Biochemist: The target is a LemA family protein from unclassified Alphaproteobacteria.

Its sequence is: MRLILAFSLVGLGGCWGGDLARQDREVRASWAALKAADNIAISLAERLATVWRRSPSGKDPIDRTDALRYMRRSVDLDLGDTEMVAAYGSARSVLLAHLKDTAHTLSSPASAGLAWRLRGLHKECVAALMRAEGAQRAYNAAAAAHNRSLDAHGSKVSKALLFPGRRQFALLGTEHAAASDSRKLK

The starting 64-residue minibinder is: MEDIYFLAELLAEVAIEEYGVDADEVDARRDEVDWDDRESIDEFIEFVDGLISEEEEEEEEEEA

Predicted complex (target, then binder):
Amino acid sequence: MRLILAFSLVGLGGCWGGDLARQDREVRASWAALKAADNIAISLAERLATVWRRSPSGKDPIDRTDALRYMRRSVDLDLGDTEMVAAYGSARSVLLAHLKDTAHTLSSPASAGLAWRLRGLHKECVAALMRAEGAQRAYNAAAAAHNRSLDAHGSKVSKALLFPGRRQFALLGTEHAAASDSRKLK
Amino acid sequence: MEDIYFLAELLAEVAIEEYGVDADEVDARRDEVDWDDRESIDEFIEFVDGLISEEEEEEEEEEA
């Protein structure tokens, strides 16, 4: 009887701690994948920066340039800091909006006579957007899953004893992601 | 139209970066464009497309 009770207590604590540690690793891995996808989008935006600067579309080229600079410099974000993640998400949303506008123009009827020349660039824009949006969804799903597991045992004392130093991860701004919806890509 | 302006600039970028067209030739011609006149923009597009075709022909020729 004593051995059975001891195994039950160890089994419960081990299961719960293993899930949070695994979920933490999944959040950090999905953020690394998101940064990799975003770096591809940044490189494409650097190539297109002169075109966007000259565009009569009414987009602010300086704002786009500031977004690129900010995203490139944001190396070690504290993923628990909602303000830092929101600031990164805002710059990211501006960048992705410019890529969406470019992809939309490249698919417009006005481009029909140029489609063969511009097909490669169009494919690059669409691919960068799909990777960045998919990586955002994957990160937000991993962060939300971790946060739900952390909250499932509502006691601060229980969390502090079992999982010292753990806190919720911030989600990327879904409002800007919704505005960047794939509607323009269709 | 604004779309044709944007498309002309995208074509110029592709010409320089993907096809190896001389940026100085594109820039010199761009300075002559009347961006309020659709026919002037179309002439620039045809000019840039012609430069791309010249680069494609040069790459297809093999050195003896």
């Amino acid at each position: 009887m004593r051995l059975i009770l001891a195994f039950s207590l160890v089994g419960l604590g081990g299961c719960w701690g293993g899930d949070l540690a695994r979920q933490d690793r999944e959040v950090r891995a999905s953020w690394a994948a998101l940064k990799a996808a975003d770096n591809i989008a940044i490189s494409l935006a650097e190539r297109l920066a002169t075109v966007w600067r000259r565009s009569p579309s009414g987009k602010d080229p300086i704002d786009r340039t500031d977004a690129l600079r900010y995203m490139r410099r944001s190396v070690d974000l504290d993923l628990g800091d909602t303000e830092m993640v929101a600031a990164y998400g805002s710059a990211r949303s501006v960048l992705l909006a410019h890529l969406k506008d470019t992809a939309h123009t490249l698919s417009s009827p006005a481009s029909a006579g140029l489609a063969w020349r511009l097909r490669g660039l169009h494919k690059e824009c669409v691919a960068a957007l799909m990777r960045a949006e998919g990586a955002q969804r994957a990160y937000n799903a991993a962060a939300a899953a971790h946060n739900r597991s952390l909250d499932a045992h509502g006691s601060k004392v229980s969390k502090a004893l079992l999982f010292p130093g753990r806190r919720q991860f911030a989600l990327l701004g879904t409002e800007h992601a919704a505005a960047s919806d794939s509607r323009k890509l269709k | 139209m604004e779309d044709i302006y944007f498309l002309a600039e995208l074509l110029a970028e592709v010409a320089i970066e993907e096809y190896g067209v001389d940026a100085d030739e594109v820039d010199a011609r761009r300075d002559e464009v009347d961006w309020d006149d659709r026919e002037s923009i179309d002439e620039f597009i045809e000019f840039v497309d012609g430069l791309i075709s010249e680069e494609e022909e040069e790459e297809e020729e093999e050195e003896a």

Where does it sit?

Structural biologist: On a mostly helical surface, where target leucines lie alongside R47, R54 and R117. All the structures and shifts in binding discussed here are computed, with no measurement to confirm them.

Biochemist: What does the binder replacement D49->M do?

Structural biologist: D49, in helix 3, forms a salt bridge with target R117. The replacement is expected to help, and this becomes the working design. Methionine rests against target G113 and R117, suggesting that nonpolar contact is worth more here than the charge pair.

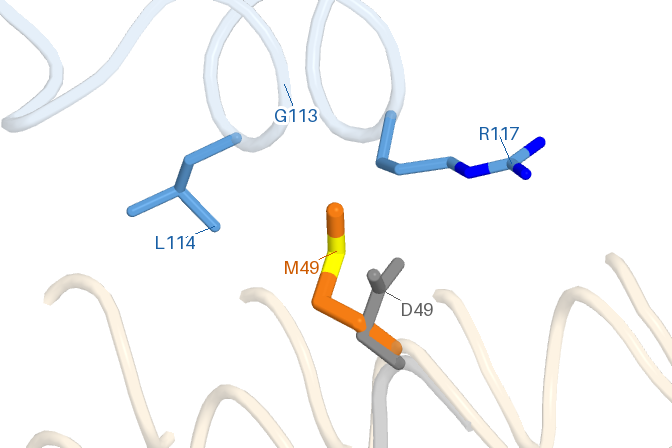
D49->M beside target G113, L114 and R117, with the old side chain gray, the new one orange and target residues blue. Here and below, any dashes link polar atoms that lie close in one sampled model; the description keeps to bonds found in a majority of the models.

Biochemist: And adding E2->V with I52->Q?

Structural biologist: E2 has no stable partner, while I52 leans on target R117. The modelled interface deteriorates sharply. Glutamine still reaches R117, but binder L11 loses target L118. Added polarity may disturb the packing, though neither replacement is tested alone.

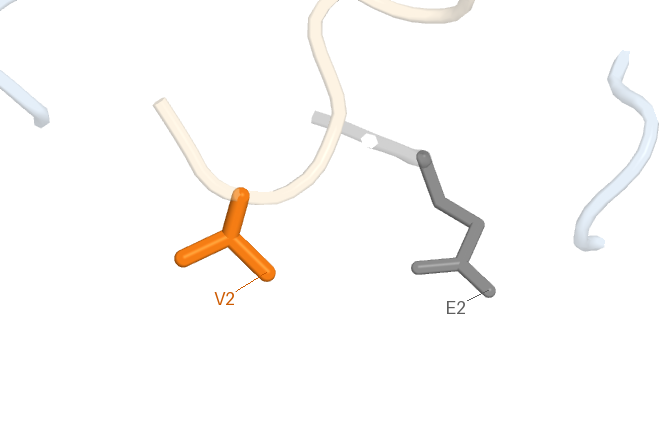
E2->V, with the old binder laid onto the new pose and no target residue near enough to draw.

Biochemist: What about E56->Y?

Structural biologist: E56 forms a salt bridge with target R117. The replacement is predicted to diminish binding. Tyrosine finds no lasting contact, so the lost charge pair probably goes uncompensated.

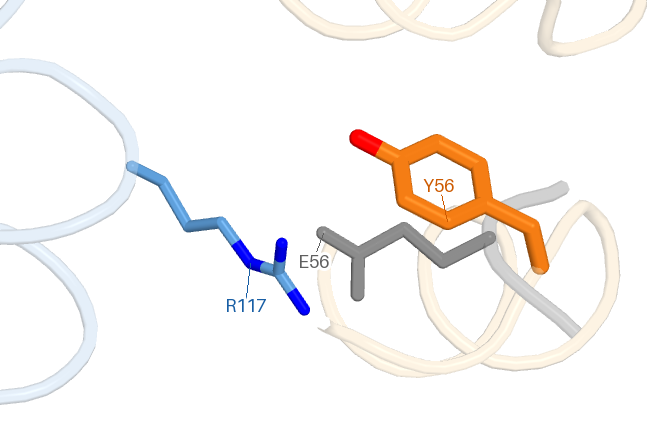
E56->Y beside target R117.

Biochemist: How does L11->W fare?

Structural biologist: L11, in helix 1, nestles against target L114, R117 and L118. This is expected to hurt badly. The binder can no longer be placed reliably, perhaps because tryptophan is too bulky.

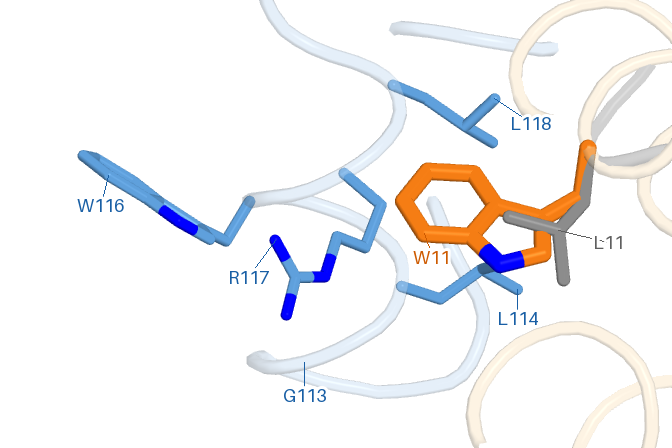
L11->W laid onto the earlier design's pose, near target L114, R117 and L118.

Biochemist: And L10->I?

Structural biologist: L10 touches target V51, T102, L106 and L121. Predicted binding falls steeply. Isoleucine trades target T102 and L106 for L48 and L118, and binder V14 loses target L121. Branching nearer the backbone seems to shift how the helix sits.

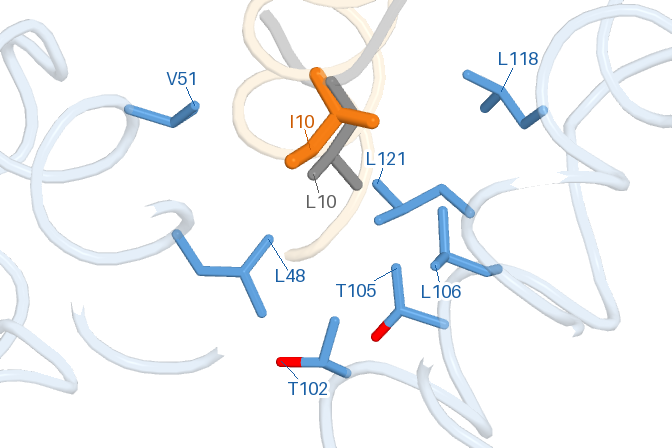
L10->I among target L48, V51, T102, L106, L118 and L121.

Biochemist: What happens with R30->K?

Structural biologist: R30, in helix 2, lies against target R54 despite their like charges. The modelled interface deteriorates greatly. Lysine keeps the nearby positive charge but loses the packing, which may depend on arginine's flat guanidinium group.

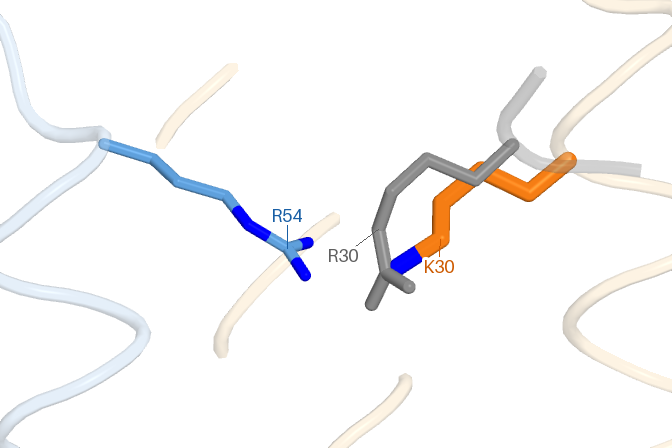
R30->K beside target R54.

Biochemist: And L11->D?

Structural biologist: L11 again starts against target L114, R117 and L118. Aspartate is predicted to diminish binding severely. No dependable arrangement emerges, plausibly because burying a charge is costly. Together with tryptophan, this suggests that both size and nonpolar character matter.

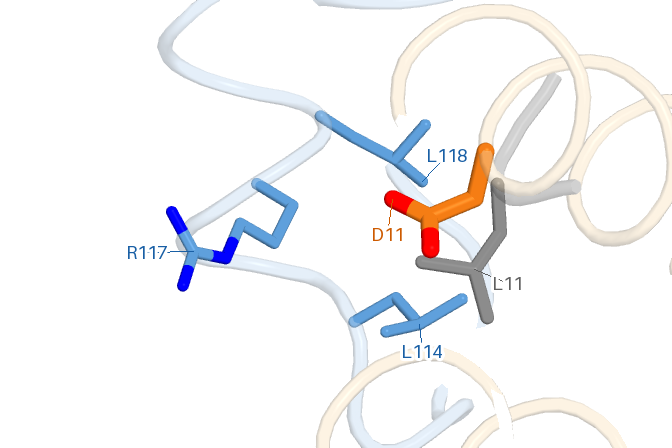
L11->D near target L114, R117 and L118.

Biochemist: Suppose E9->Y comes with I52->W?

Structural biologist: E9 touches target R54 and forms a salt bridge with it; I52 contacts target R117. The pair is expected to hurt greatly. The binder's placement becomes uncertain, and either lost charge or added bulk could be responsible.

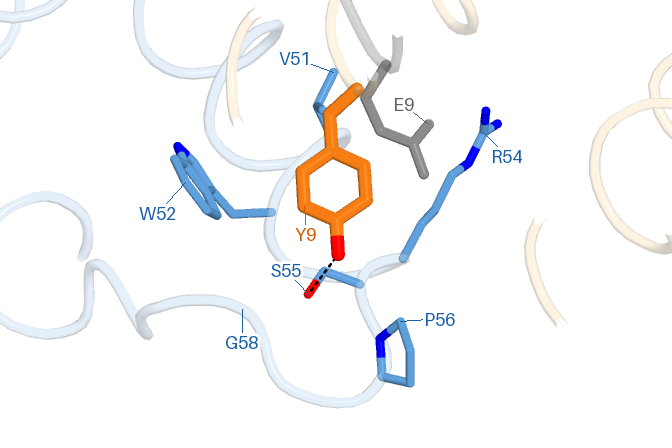
E9->Y near target V51, R54 and P56.

Biochemist: What does F6->L do?

Structural biologist: F6 spans target V51, W52, T102 and T105. Predicted binding is essentially unchanged, and the working design keeps phenylalanine. Leucine retains only target T105, so the contacts don't explain this tolerance.

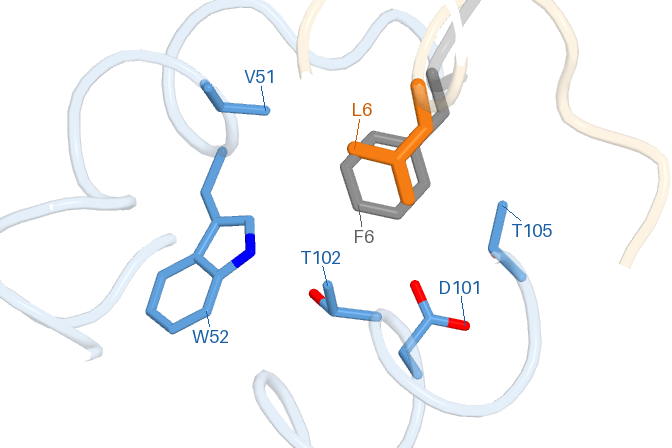
F6->L among target V51, W52, T102 and T105.

Biochemist: How about M49->E with E56->H?

Structural biologist: M49 meets target G113 and R117, and E56 pairs with that arginine. The modelled interface deteriorates markedly. Glutamate only grazes the target, and histidine has no stable partner. Losing both packing and a salt bridge is the likely cost.

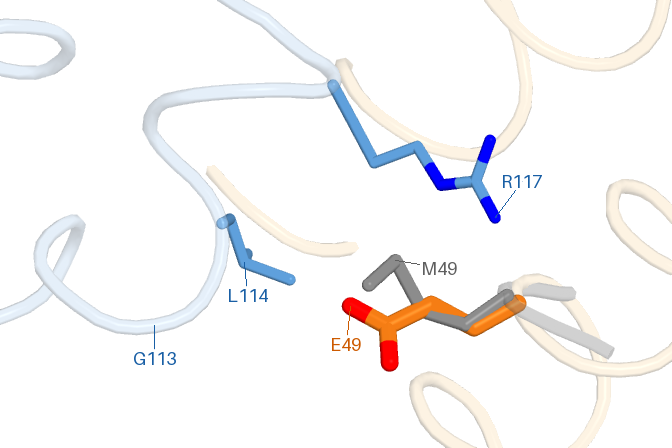
M49->E near target G113, L114 and R117.

Biochemist: And E9->K?

Structural biologist: E9 pairs with target R54. Reversing its charge is expected to hurt. Lysine touches target V51 instead, while binder E13 and E18 lose their salt bridges to target R47. Repulsion may unsettle this whole positive edge.

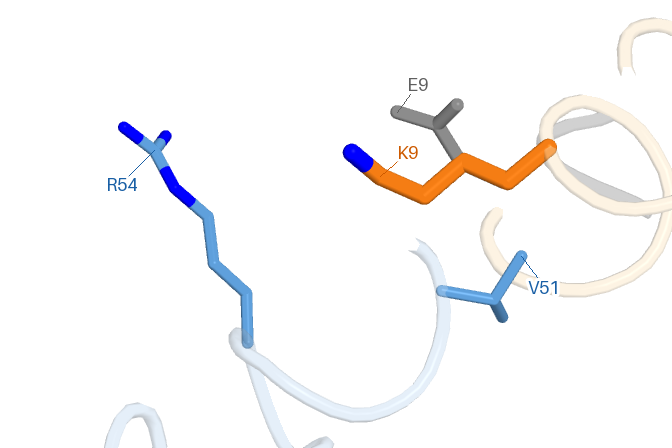
E9->K beside target V51 and R54.

Biochemist: What about L7->F?

Structural biologist: L7 fits among target T105, P109 and L114. The replacement is predicted to diminish binding sharply. There is no trustworthy model of the complex, possibly because the rigid ring crowds this space.

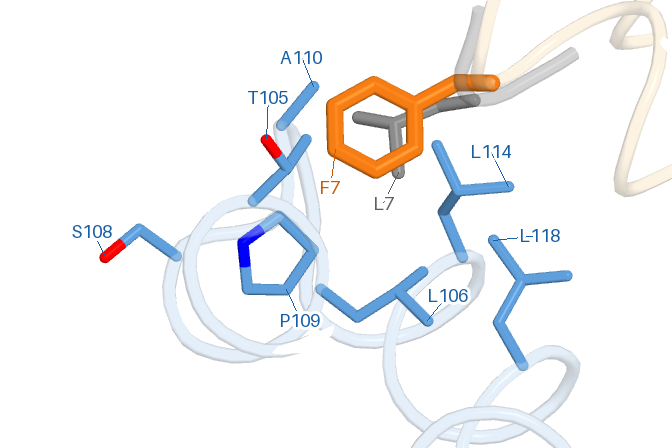
L7->F near target T105, P109 and L114.

Biochemist: And L7->R?

Structural biologist: Starting from the same leucine contacts, this is expected to hurt severely. Arginine touches target T105 and L114 and hydrogen-bonds to the T105 backbone, but loses P109; binder E9 also loses its salt bridge. The position apparently prefers a compact nonpolar residue.

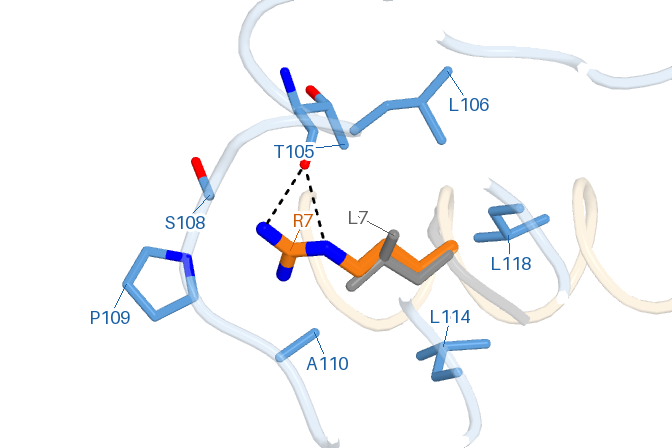
L7->R near target T105, P109 and L114.

Biochemist: How does E18->F fare?

Structural biologist: E18 forms a salt bridge with target R47 and sits near the negative target E124. Predicted binding drops heavily. The binder has no convincing placement, perhaps because a bulky neutral ring cannot replace that charge pair.

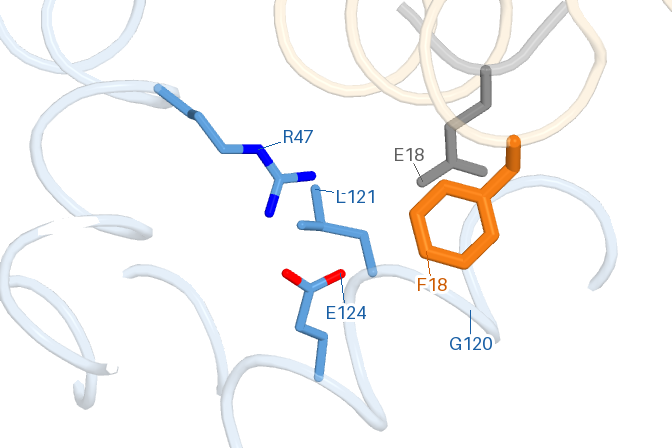
E18->F near target R47, L121 and E124.

Biochemist: What of F6->Y with I52->V?

Structural biologist: F6 contacts target V51, W52, T102 and T105; binder I52 contacts target R117. The modelled interface deteriorates. Both keep their partners, and tyrosine adds hydrogen bonds to target W52 and T102, but binder E9 loses its salt bridge. The new bonds may not repay burying a hydroxyl, or the smaller valine may be responsible.

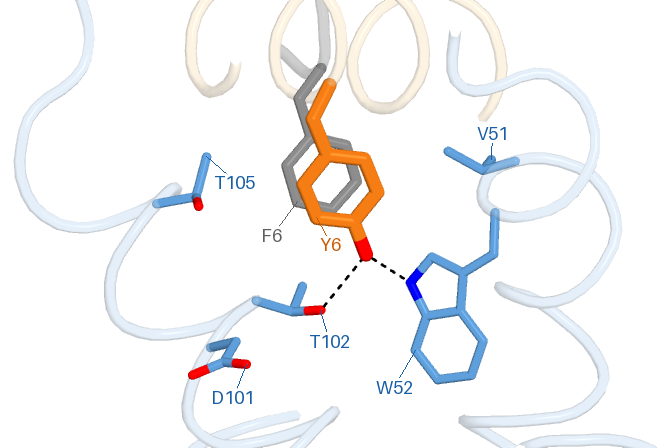
F6->Y among target V51, W52, T102 and T105.

Biochemist: And E13->T with M49->D?

Structural biologist: E13 lies against target R47 in a salt bridge; M49 touches target G113 and R117. This design is predicted to diminish binding greatly. Threonine only brushes the target, although binder E17 picks up R47, and aspartate regains its bridge to R117. Undoing the methionine probably contributes, given its earlier benefit.

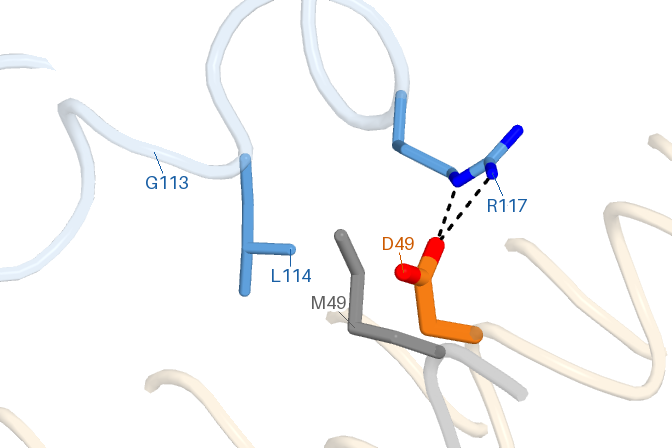
M49->D near target G113, L114 and R117.

Biochemist: What about Y5->R with E18->D?

Structural biologist: Y5 rests on target P56 and hydrogen-bonds to the target R54 backbone; E18 pairs with target R47, near E124. The pair is predicted to boost binding and joins the working design. Arginine keeps the P56 contact without the hydrogen bond. Aspartate keeps the salt bridge but is no longer close to E124, which may ease repulsion, though neither replacement can be credited separately.

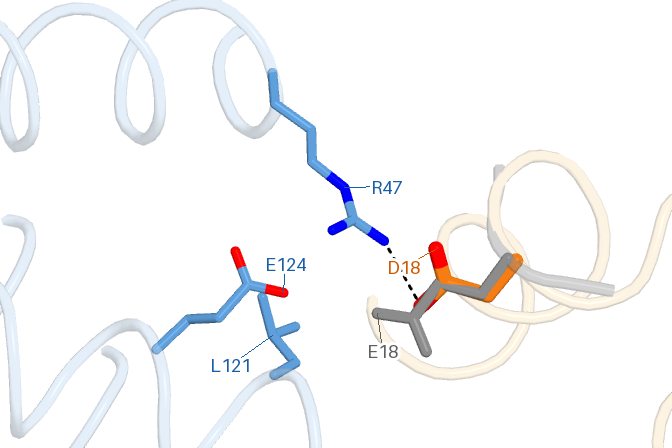
E18->D near target R47, L121 and E124.

Biochemist: Which design is best overall?

Structural biologist: The one carrying Y5->R, E18->D and D49->M, with a confidently modelled interface and far better predicted binding than the start.

Its sequence is: MEDIRFLAELLAEVAIEDYGVDADEVDARRDEVDWDDRESIDEFIEFVMGLISEEEEEEEEEEA

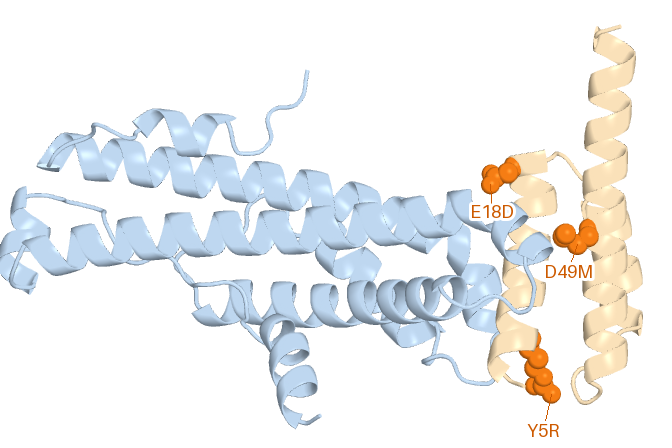
The whole final complex, with the target pale blue, the binder pale orange and side chains that differ from the start as orange spheres.

Biochemist: So what does this target want from a binder?

Structural biologist: The predictions favor leucines at binder positions 7, 10 and 11, fitted against target V51, T105, L106, L114 and L118. Neighboring binder F6 tolerates leucine.

Around that core, they favor acidic residues facing target arginines: binder E9 near R54, E13 and D18 at R47, and E56 at R117. Packing against those arginines appears to matter too, with binder M49 and I52 on target R117 and binder R30 on target R54. The evidence for E13, D18 and I52, as for binder R5, comes from paired replacements.

They disfavor large rings or charges at binder positions 7 and 11, isoleucine at 10, lysine at 9 or 30, acids at 49, and aromatics at 18 or 56. Even a conservative replacement can be costly in these models, and an extra hydrogen bond does not guarantee a gain.